The target is a DRTGG domain-containing protein from Desulfarculus sp., and the sequence shown may be just one domain of it.

Target sequence: MTLHQIVGHLEAEVLAYPEGLDRVVTHAQGSDLMSDVLAFSHPNCLLITGLANHQVIRTAEVAGLLGVVVVRSKRPAEAVILLAQECEVPLLSTRLGMFDACGTLFTHGIRGMSDLARPSHK

Starting design, a 78-residue minibinder: NRRRRRRRRELRELIEFLARMFRRILERIEEYREEAEREGGGEEAEEEVREFARRLIGAFVEFAILSLRDFIEEALNQ

The predicted pose of the binder on its target:
């Protein structure tokens, strides 16, 4: 599922880096705890969060996340939006709450991080 | 003054946040090591654990540097 399709499913506004909307997303996590986001990071995942600060963008950048969805119609400050554009991080906003946003994506085939088992094979 | 006191408080909160994040990173690396050992271990598994640790610590260090730089830049623009 592309980020472009996800924008449709979440009725989202694209706040930054629309150039990345062709990225294909297979997994997502919902979290307001950036330490967990980084510790369990995977480069092919979307972050759904209630936070709208610059630390979210920095986490996405260093973790290689495909994009960030902020929930409950949050609009980050202009400086955060510009940072997301500069870091090439798609930044979306939805009116949905976190559970509804996660559930909507799950219903459409996006999986959670539990499917990304620890690499244990040679 | 109030501005200086607020900046000191914000810096302490950032350092505490970074410390919590680092502890979580170390905990995750240990979990990964334990899983590798349960699955037989060996030199290839030890190499995988080392590479995983290097990646996570590297990402944390980069995050910390960027976060501190962002804080300093905001302080200098006030």
């Amino acid at each position: 599922m592309t980020l472009h399709q996800i924008v449709g499913h979440l009725e989202a506004e694209v706040l930054a880096y629309p150039e990345g909307l062709d990225r294909v997303v297979t997994h997502a996590q919902g979290s307001d705890l950036m330490s967990d986001v980084l510790a369990f990071s995977h480069p092919n995942c979307l972050l759904i969060t209630g936070l709208a600060n610059h630390q979210v963008i920095r986490t996405a950048e260093v973790a290689g996340l495909l994009g960030v969805v902020v929930v409950r119609s949050k609009r980050p400050a202009e400086a955060v939006i510009l940072l997301a554009q500069e870091c090439e991080v798609p930044l979306l906003s939805t009116r949905l709450g976190m559970f509804d946003a996660c559930g909507t994506l799950f219903t459409h085939g996006i999986r959670g991080m539990s499917d990304l088992a620890r690499p244990s094979h040679k | 003054n109030r501005r200086r006191r607020r900046r000191r408080r914000e810096l302490r909160e950032l350092i505490e946040f970074l410390a919590r994040m680092f502890r979580r990173i170390l905990e995750r690396i240990e979990e990964y090591r334990e899983e590798a050992e349960r699955e037989g271990g060996g030199e290839e598994a030890e190499e995988e654990v080392r590479e995983f640790a290097r990646r996570l610590i590297g990402a944390f260090v980069e995050f910390a540097i960027l976060s501190l730089r962002d804080f300093i830049e905001e302080a200098l623009n006030q």

The site is mostly helical. It includes a largely nonpolar stretch from target Met34 to Phe40, a helix bearing target Gln55, Arg58 and Val62, and a loop around target Arg118. The binder meets it with two helices.

All structures and binding effects described here are computed, not measured. Replacements are always in the binder, and each mutant is compared with the reference, the best design so far, beginning with the starting design.

## Mutant 1

Is predicted binding gained or reduced with Phe17Asp + Phe63Val?

Result: Neither; it is about the same. On helix 1, Phe17 rests against target Gln55, which Asp hardly reaches. On helix 2, Phe63 covers target Gln55, Arg58, Thr59 and Val62, whereas Val meets Leu38 and Val62. Binder Leu56 and Ala59 also settle against target Leu38, perhaps compensating for the missing rings. The reference stays.

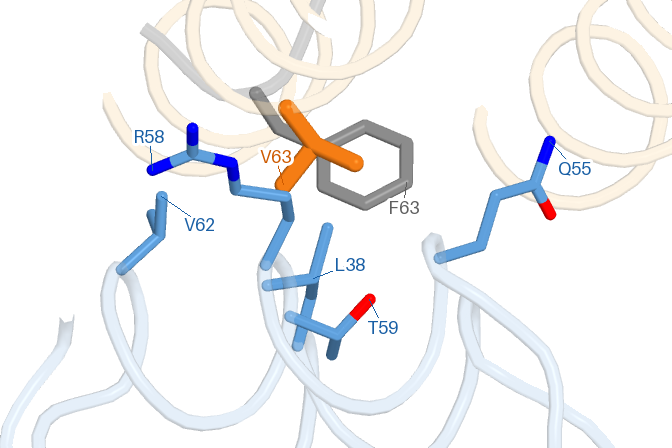
Phe63Val with target Leu38, Gln55, Arg58, Thr59 and Val62, showing the old side chain in gray, the new in orange and target residues in blue. Only one of the repeated predictions is pictured each time, with dashes for its possible hydrogen bonds; the text follows the consensus of the predictions, so the two can differ.

## Mutant 2

How does predicted binding shift, if at all, with Met21Gln + Leu66Gln?

Result: It shifts sharply downward, and the binder cannot be placed reliably. In the reference, Met21 on helix 1 nestles against target Met34, Ser35 and Leu38, while Leu66 on helix 2 lies along target Arg58. Polar amides probably suit these packing roles poorly, though their separate effects are unknown.

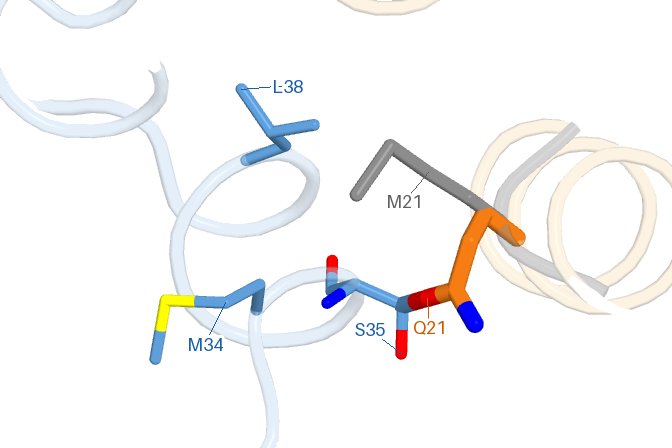
Met21Gln with target Met34, Ser35 and Leu38.

## Mutant 3

What does Arg24Phe + Glu62Val do to binding?

Result: It greatly weakens predicted binding. Arg24 on helix 1 forms a salt bridge with target Asp36 and touches Ser35 and Phe40; Phe keeps only Ser35. On helix 2, Val62 removes a negative charge near target Glu61 but nearly loses touch with target Val62. The lost contacts seem to outweigh any relief from repulsion.

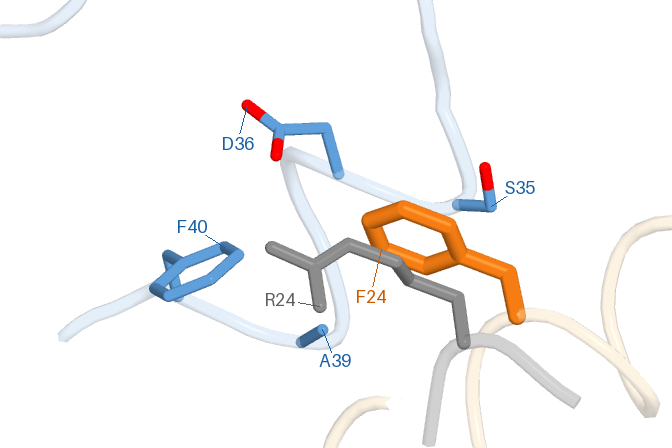
Arg24Phe with target Ser35, Asp36, Ala39 and Phe40.

## Mutant 4

If we introduce Glu35Met + Glu44Ser + Phe60Leu + Glu62Ile, should we expect the binder to improve?

Result: No, expect a decline. Met35 on helix 1 still touches target Arg118, but without Glu's complementary charge, which may be the cost. Ile62 keeps the contact with target Val62. On helix 2, position 44 has no lasting target contact and position 60 only grazes target Leu38, before and after.

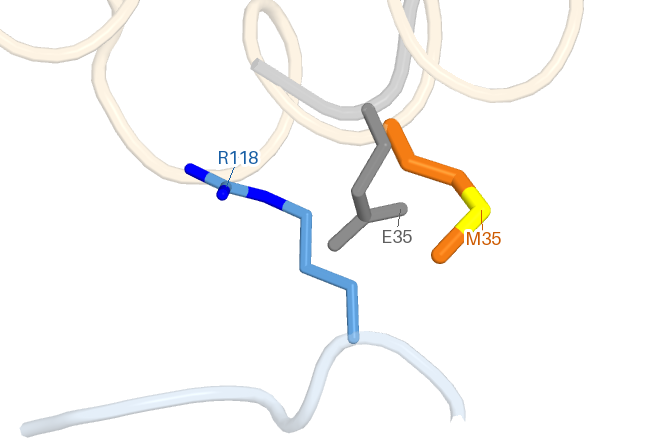
Glu35Met with target Arg118.

## Mutant 5

Is Glu48Ser + Leu66Gln predicted to bind less well than the reference?

Result: Yes, less well. Ser48 on helix 2 gives up a faint contact with target Pro119. Gln66 still lies along target Arg58, but presumably matches the hydrocarbon part of that side chain less well than Leu. The milder decline here suggests that Gln66 alone does not explain mutant 2.

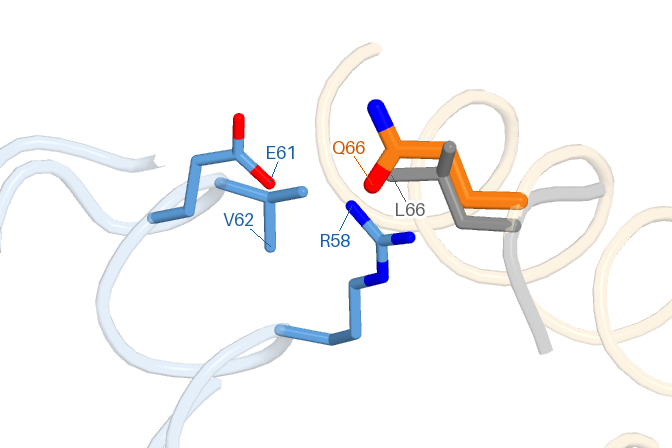
Leu66Gln with target Arg58, Glu61 and Val62.

## Mutant 6

Is predicted binding gained or reduced with Phe17His + Asp70Tyr?

Result: Greatly reduced, with no dependable binding position. His is a more polar neighbor for target Gln55, and Tyr cannot make the salt bridge between Asp70, on helix 2, and target Arg58. Since mutant 1 tolerates Asp at position 17, the lost bridge is the likelier cause.

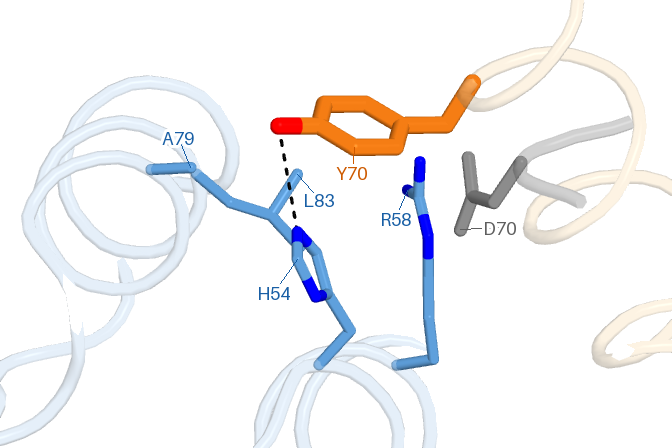
Asp70Tyr with target His54, Arg58, Ala79 and Leu83.

## Mutant 7

How does predicted binding shift, if at all, with Arg28Leu + Glu44Lys?

Result: It hardly shifts, so the reference stays. Arg28 on helix 1 lies over target Ala39 and Phe40, and Leu instead meets Ser35 and Phe40. Position 44 remains away from the target. Binder Arg55 gains hydrogen bonds to the backbone of target Leu38 and Ala39, possibly offsetting packing lost by binder Arg24 and Ile25.

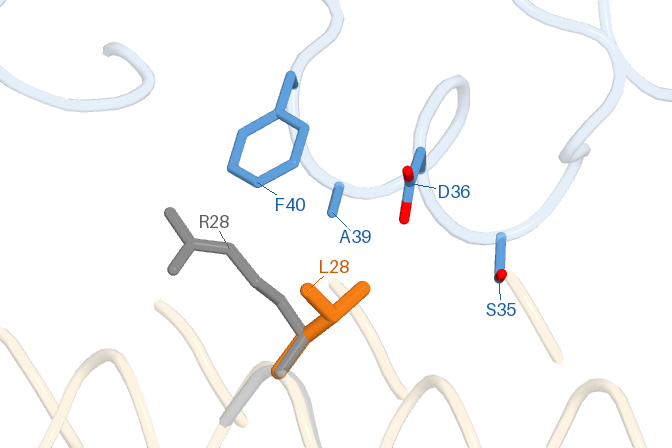
Arg28Leu with target Ser35, Asp36, Ala39 and Phe40, the old binder overlaid on the new pose.

## Mutant 8

What does Tyr32Phe + Ala45Asp do to binding?

Result: Nothing notable; predicted binding holds steady. Tyr32 on helix 1 only brushes target Pro119, and Phe makes no lasting contact. Asp45 on helix 2 gains a salt bridge with target Arg118, but charge pairs exposed to water often add little. Neither replacement is kept.

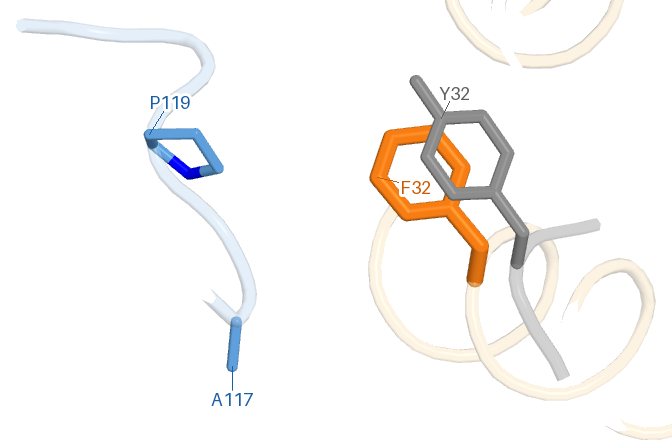
Tyr32Phe with target Ala117 and Pro119.

## Mutant 9

If we introduce Met21Ser + Glu35Arg, should we expect the binder to improve?

Result: No, expect a steep decline. The short Ser21 retains target Ser35 but loses Met34 and Leu38. Arg35 touches target Arg118 and Pro119, bringing positive charges together. Either the lost nonpolar packing or the reversed charge could be responsible.

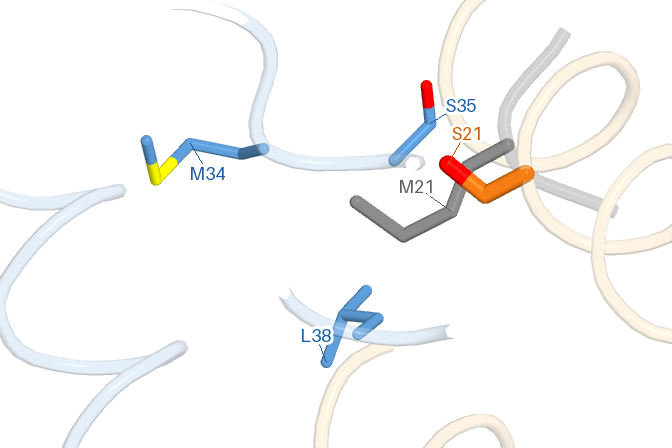
Met21Ser with target Met34, Ser35 and Leu38.

## Mutant 10

Is Arg28Glu + Leu66Ile predicted to bind less well than the reference?

Result: Yes, much less well. Glu28 keeps target Phe40 but loses Ala39, and binder Ile25 slips off target Leu38. Ile66 still meets target Arg58, although its branching near the backbone may fit less comfortably. As Leu is tolerated at position 28, any harm there may come from adding a negative charge near target Asp36.

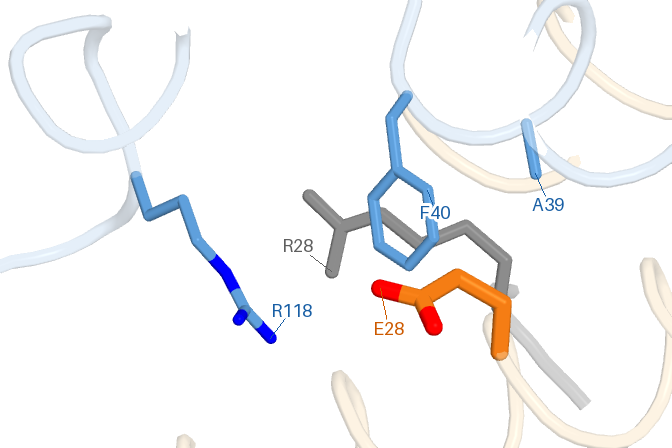
Arg28Glu with target Ala39, Phe40 and Arg118.

## Mutant 11

Is predicted binding gained or reduced with Met21Tyr + Tyr32Glu?

Result: Greatly reduced. Tyr21 keeps target Met34, Ser35 and Leu38 and even hydrogen-bonds to the Met34 backbone, while Glu32 loses the faint touch on target Pro119. However, the binder moves, with Arg24 leaving target Phe40 and Phe63 leaving target Val62. The rigid ring may be too bulky for the space Met fills.

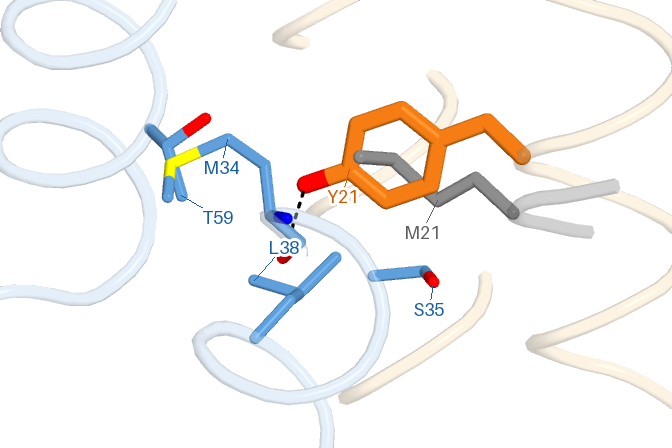
Met21Tyr with target Met34, Ser35, Leu38 and Thr59.

## Mutant 12

How does predicted binding shift, if at all, with Met21Val + Glu35Gln?

Result: It shifts far downward. Val21, like Ser, reaches only target Ser35, suggesting that this position needs length as well as nonpolar character. Gln35 stays against target Arg118 but lacks the opposing charge, and may share the blame.

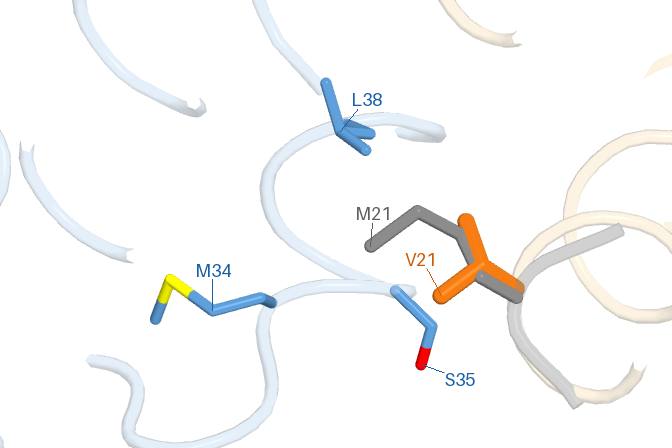
Met21Val with target Met34, Ser35 and Leu38.

## Mutant 13

What does Phe63Leu + Glu73Arg do to binding?

Result: It strengthens predicted binding, and this mutant becomes the reference. Leu63 keeps target Arg58 and Val62 while releasing Gln55 and Thr59. Position 73, late in helix 2, has no lasting contact as either residue. Elsewhere, binder Phe17 gains target Met34, binder Asp70 hydrogen-bonds to target His54, and binder Glu62 no longer sits close to target Glu61. The smaller Leu may let the helices seat better, but neither replacement is tested alone.

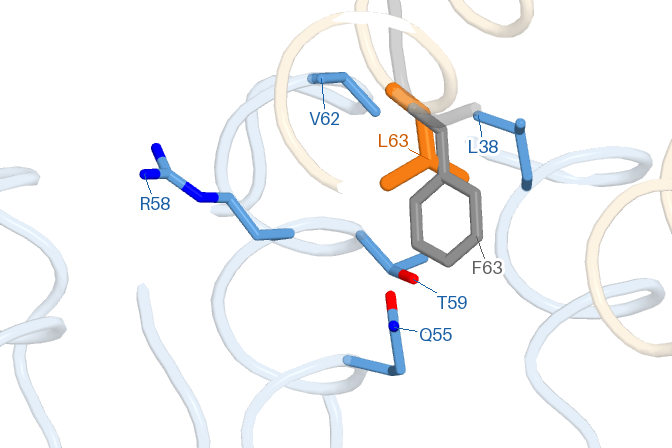
Phe63Leu with target Leu38, Gln55, Arg58, Thr59 and Val62.

## Mutant 14

If we introduce Phe17Leu + Glu39Gln + Phe60Glu + Ser67Pro, should we expect the binder to improve?

Result: No, expect a severe decline, with no reliable placement. The changes remove the ring against target Met34 and Gln55, cancel the salt bridge that binder Glu39 now makes with target Arg118, and put a charge near target Leu38. Pro67, near target Arg58, may also disrupt helix 2, since proline cannot donate a backbone hydrogen bond.

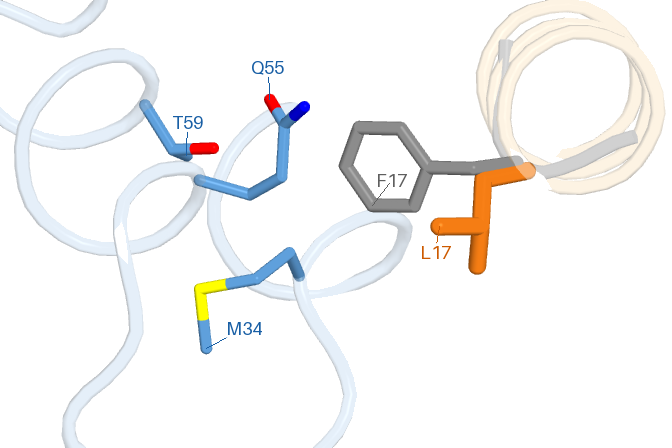
Phe17Leu with target Met34, Gln55 and Thr59, the mutant overlaid on the earlier design's pose.

## Mutant 15

Is Leu14Tyr + Arg24Phe predicted to bind less well than the reference?

Result: Yes, far less well, and its position on the target is uncertain. Tyr adds bulk on helix 1 where Leu14 only skims target Gln55. Phe24 again removes the side chain that pairs with target Asp36. With mutant 3, this suggests that a nonpolar ring is ill suited beside target Ser35 and Asp36.

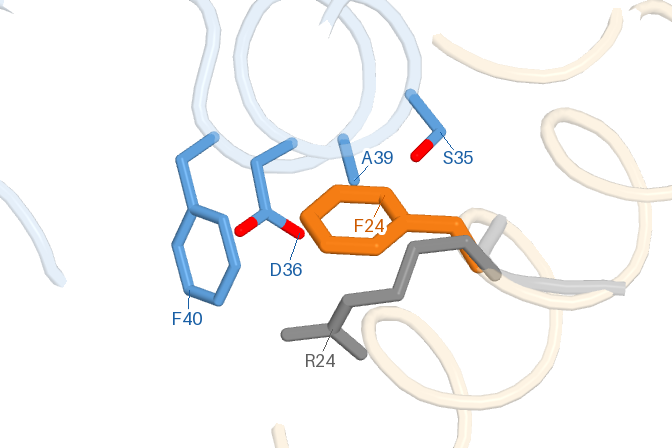
Arg24Phe with target Ser35, Asp36, Ala39 and Phe40, the mutant overlaid on the earlier design's pose.

## Mutant 16

Is predicted binding gained or reduced with Phe17Tyr + Arg69Trp?

Result: Gained, and both replacements join the reference. Tyr17 stays against target Gln55 but leaves Met34. On helix 2, Arg69 sits near the like-charged target Arg58, whereas the neutral Trp scarcely touches it. Binder Leu63 gains target Thr59, and binder Asp70 loses its hydrogen bond to target His54. Relief of repulsion is a plausible explanation, though Tyr17 may contribute.

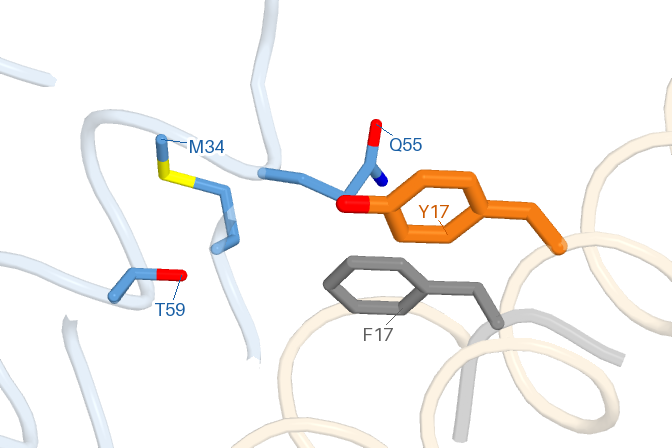
Phe17Tyr with target Met34, Gln55 and Thr59.

## Mutant 17

How does predicted binding shift, if at all, with Glu35Gln + Glu74Pro?

Result: It drops steeply, and the binder adopts a different pose. In this reference, Glu35 forms a salt bridge with target Arg118, and Glu74 hydrogen-bonds to target His54. Neither new residue holds a target contact. Proline may additionally distort the end of helix 2.

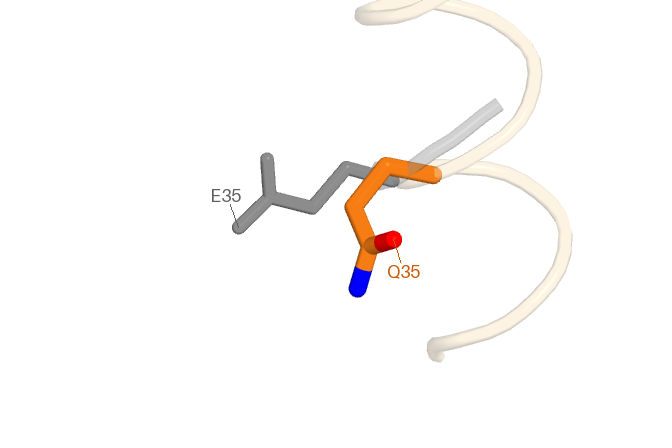
Glu35Gln, the old binder overlaid on the new pose, with no target residue near enough to draw.

## Mutant 18

What does Glu48Leu + Leu66Phe do to binding?

Result: It greatly weakens predicted binding, leaving no trustworthy model of the complex. Glu48 is peripheral, just brushing target Pro119 and Ser120, whereas Leu66 lies directly on target Arg58. Phe may crowd that spot, in keeping with a need for Leu's particular shape.

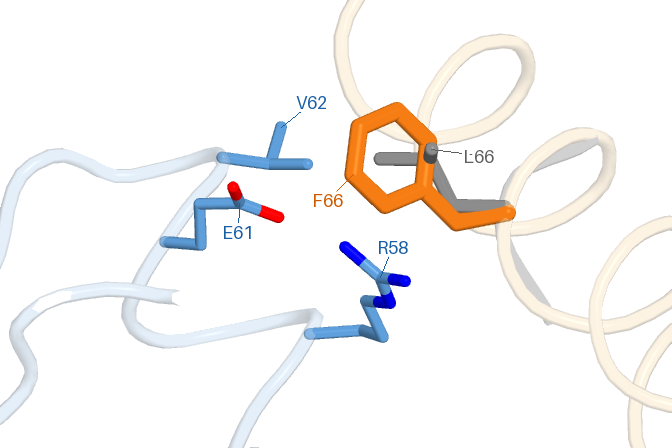
Leu66Phe with target Arg58, Glu61 and Val62, the mutant overlaid on the earlier design's pose.

## Mutant 19

If we introduce Arg24Glu + Phe52Tyr + Ala59Met + Glu62Arg, should we expect the binder to improve?

Result: Yes, improvement is expected, and this becomes the reference. Arg24, which by now only rests on target Leu33, gives way to a Glu that hydrogen-bonds to target Ser35. On helix 2, Phe52 merely grazes target Ala39, but Tyr's hydroxyl lets it hydrogen-bond to that residue's backbone. Ala59 hardly reaches the target, whereas Met packs against its Leu38, Val62 and Ala63. Arg62 keeps target Val62, with a charge that should better suit nearby target Glu61. Binder Ile25 also gains target Leu38. The credit cannot be divided among the four replacements.

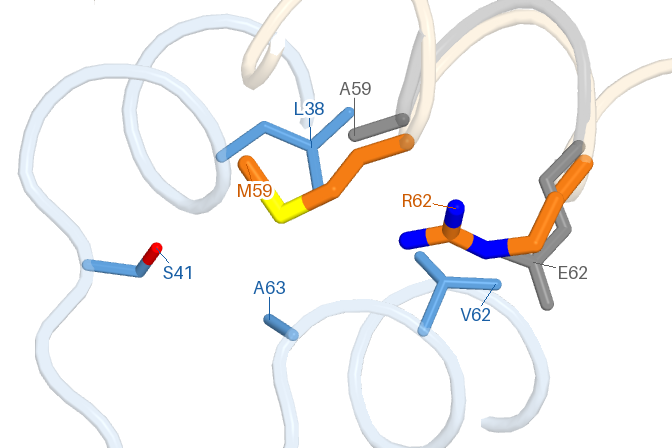
Ala59Met + Glu62Arg with target Leu38, Ser41, Val62 and Ala63.

## The resulting design

Mutant 19 is the best overall, with a confidently modelled interface and far better predicted binding than the start. It carries Phe17Tyr + Arg24Glu + Phe52Tyr + Ala59Met + Glu62Arg + Phe63Leu + Arg69Trp + Glu73Arg.

Final sequence: NRRRRRRRRELRELIEYLARMFREILERIEEYREEAEREGGGEEAEEEVREYARRLIGMFVRLAILSLWDFIREALNQ

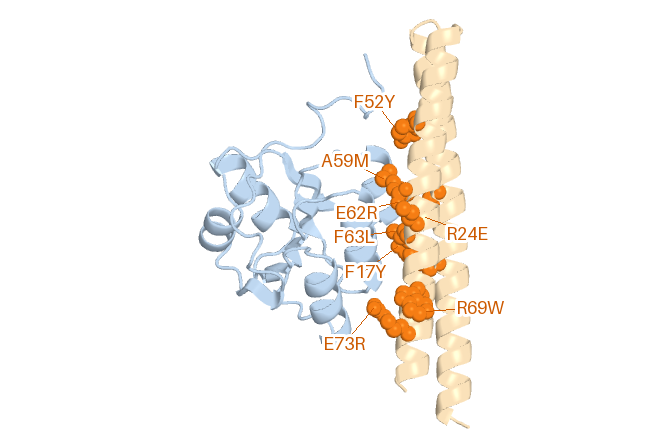
The whole final complex, with the target pale blue, the binder pale orange and side chains that differ from the start as orange spheres.

## What the target wants

The predictions favor a nonpolar center, with binder Met21, Ile25, Leu56, Met59 and Leu63 covering the surface around target Met34, Leu38, Ala39 and Val62, and binder Leu66 along target Arg58. Every mutant that replaces Met21 or Leu66 fares worse, although each also carries another change. Binder positions 17 and 63 are more accommodating.

Around this center, they favor matched polar partners. Binder Glu24 and Tyr52 hydrogen-bond to target Ser35 and the Ala39 backbone, respectively. Salt bridges link binder Arg28 to target Asp36, binder Glu35 to target Arg118, and binder Asp70 to target Arg58. In the final model, binder Arg73 also pairs with target Glu86, despite lying near target Arg58. A neutral residue at binder position 69 and Arg at 62 accompany improvements.

The predictions argue against short, polar or bulky substitutes for binder Met21, Phe at 24, Glu at 28, loss of the negative charge at 35 or 70, and proline in helix 2.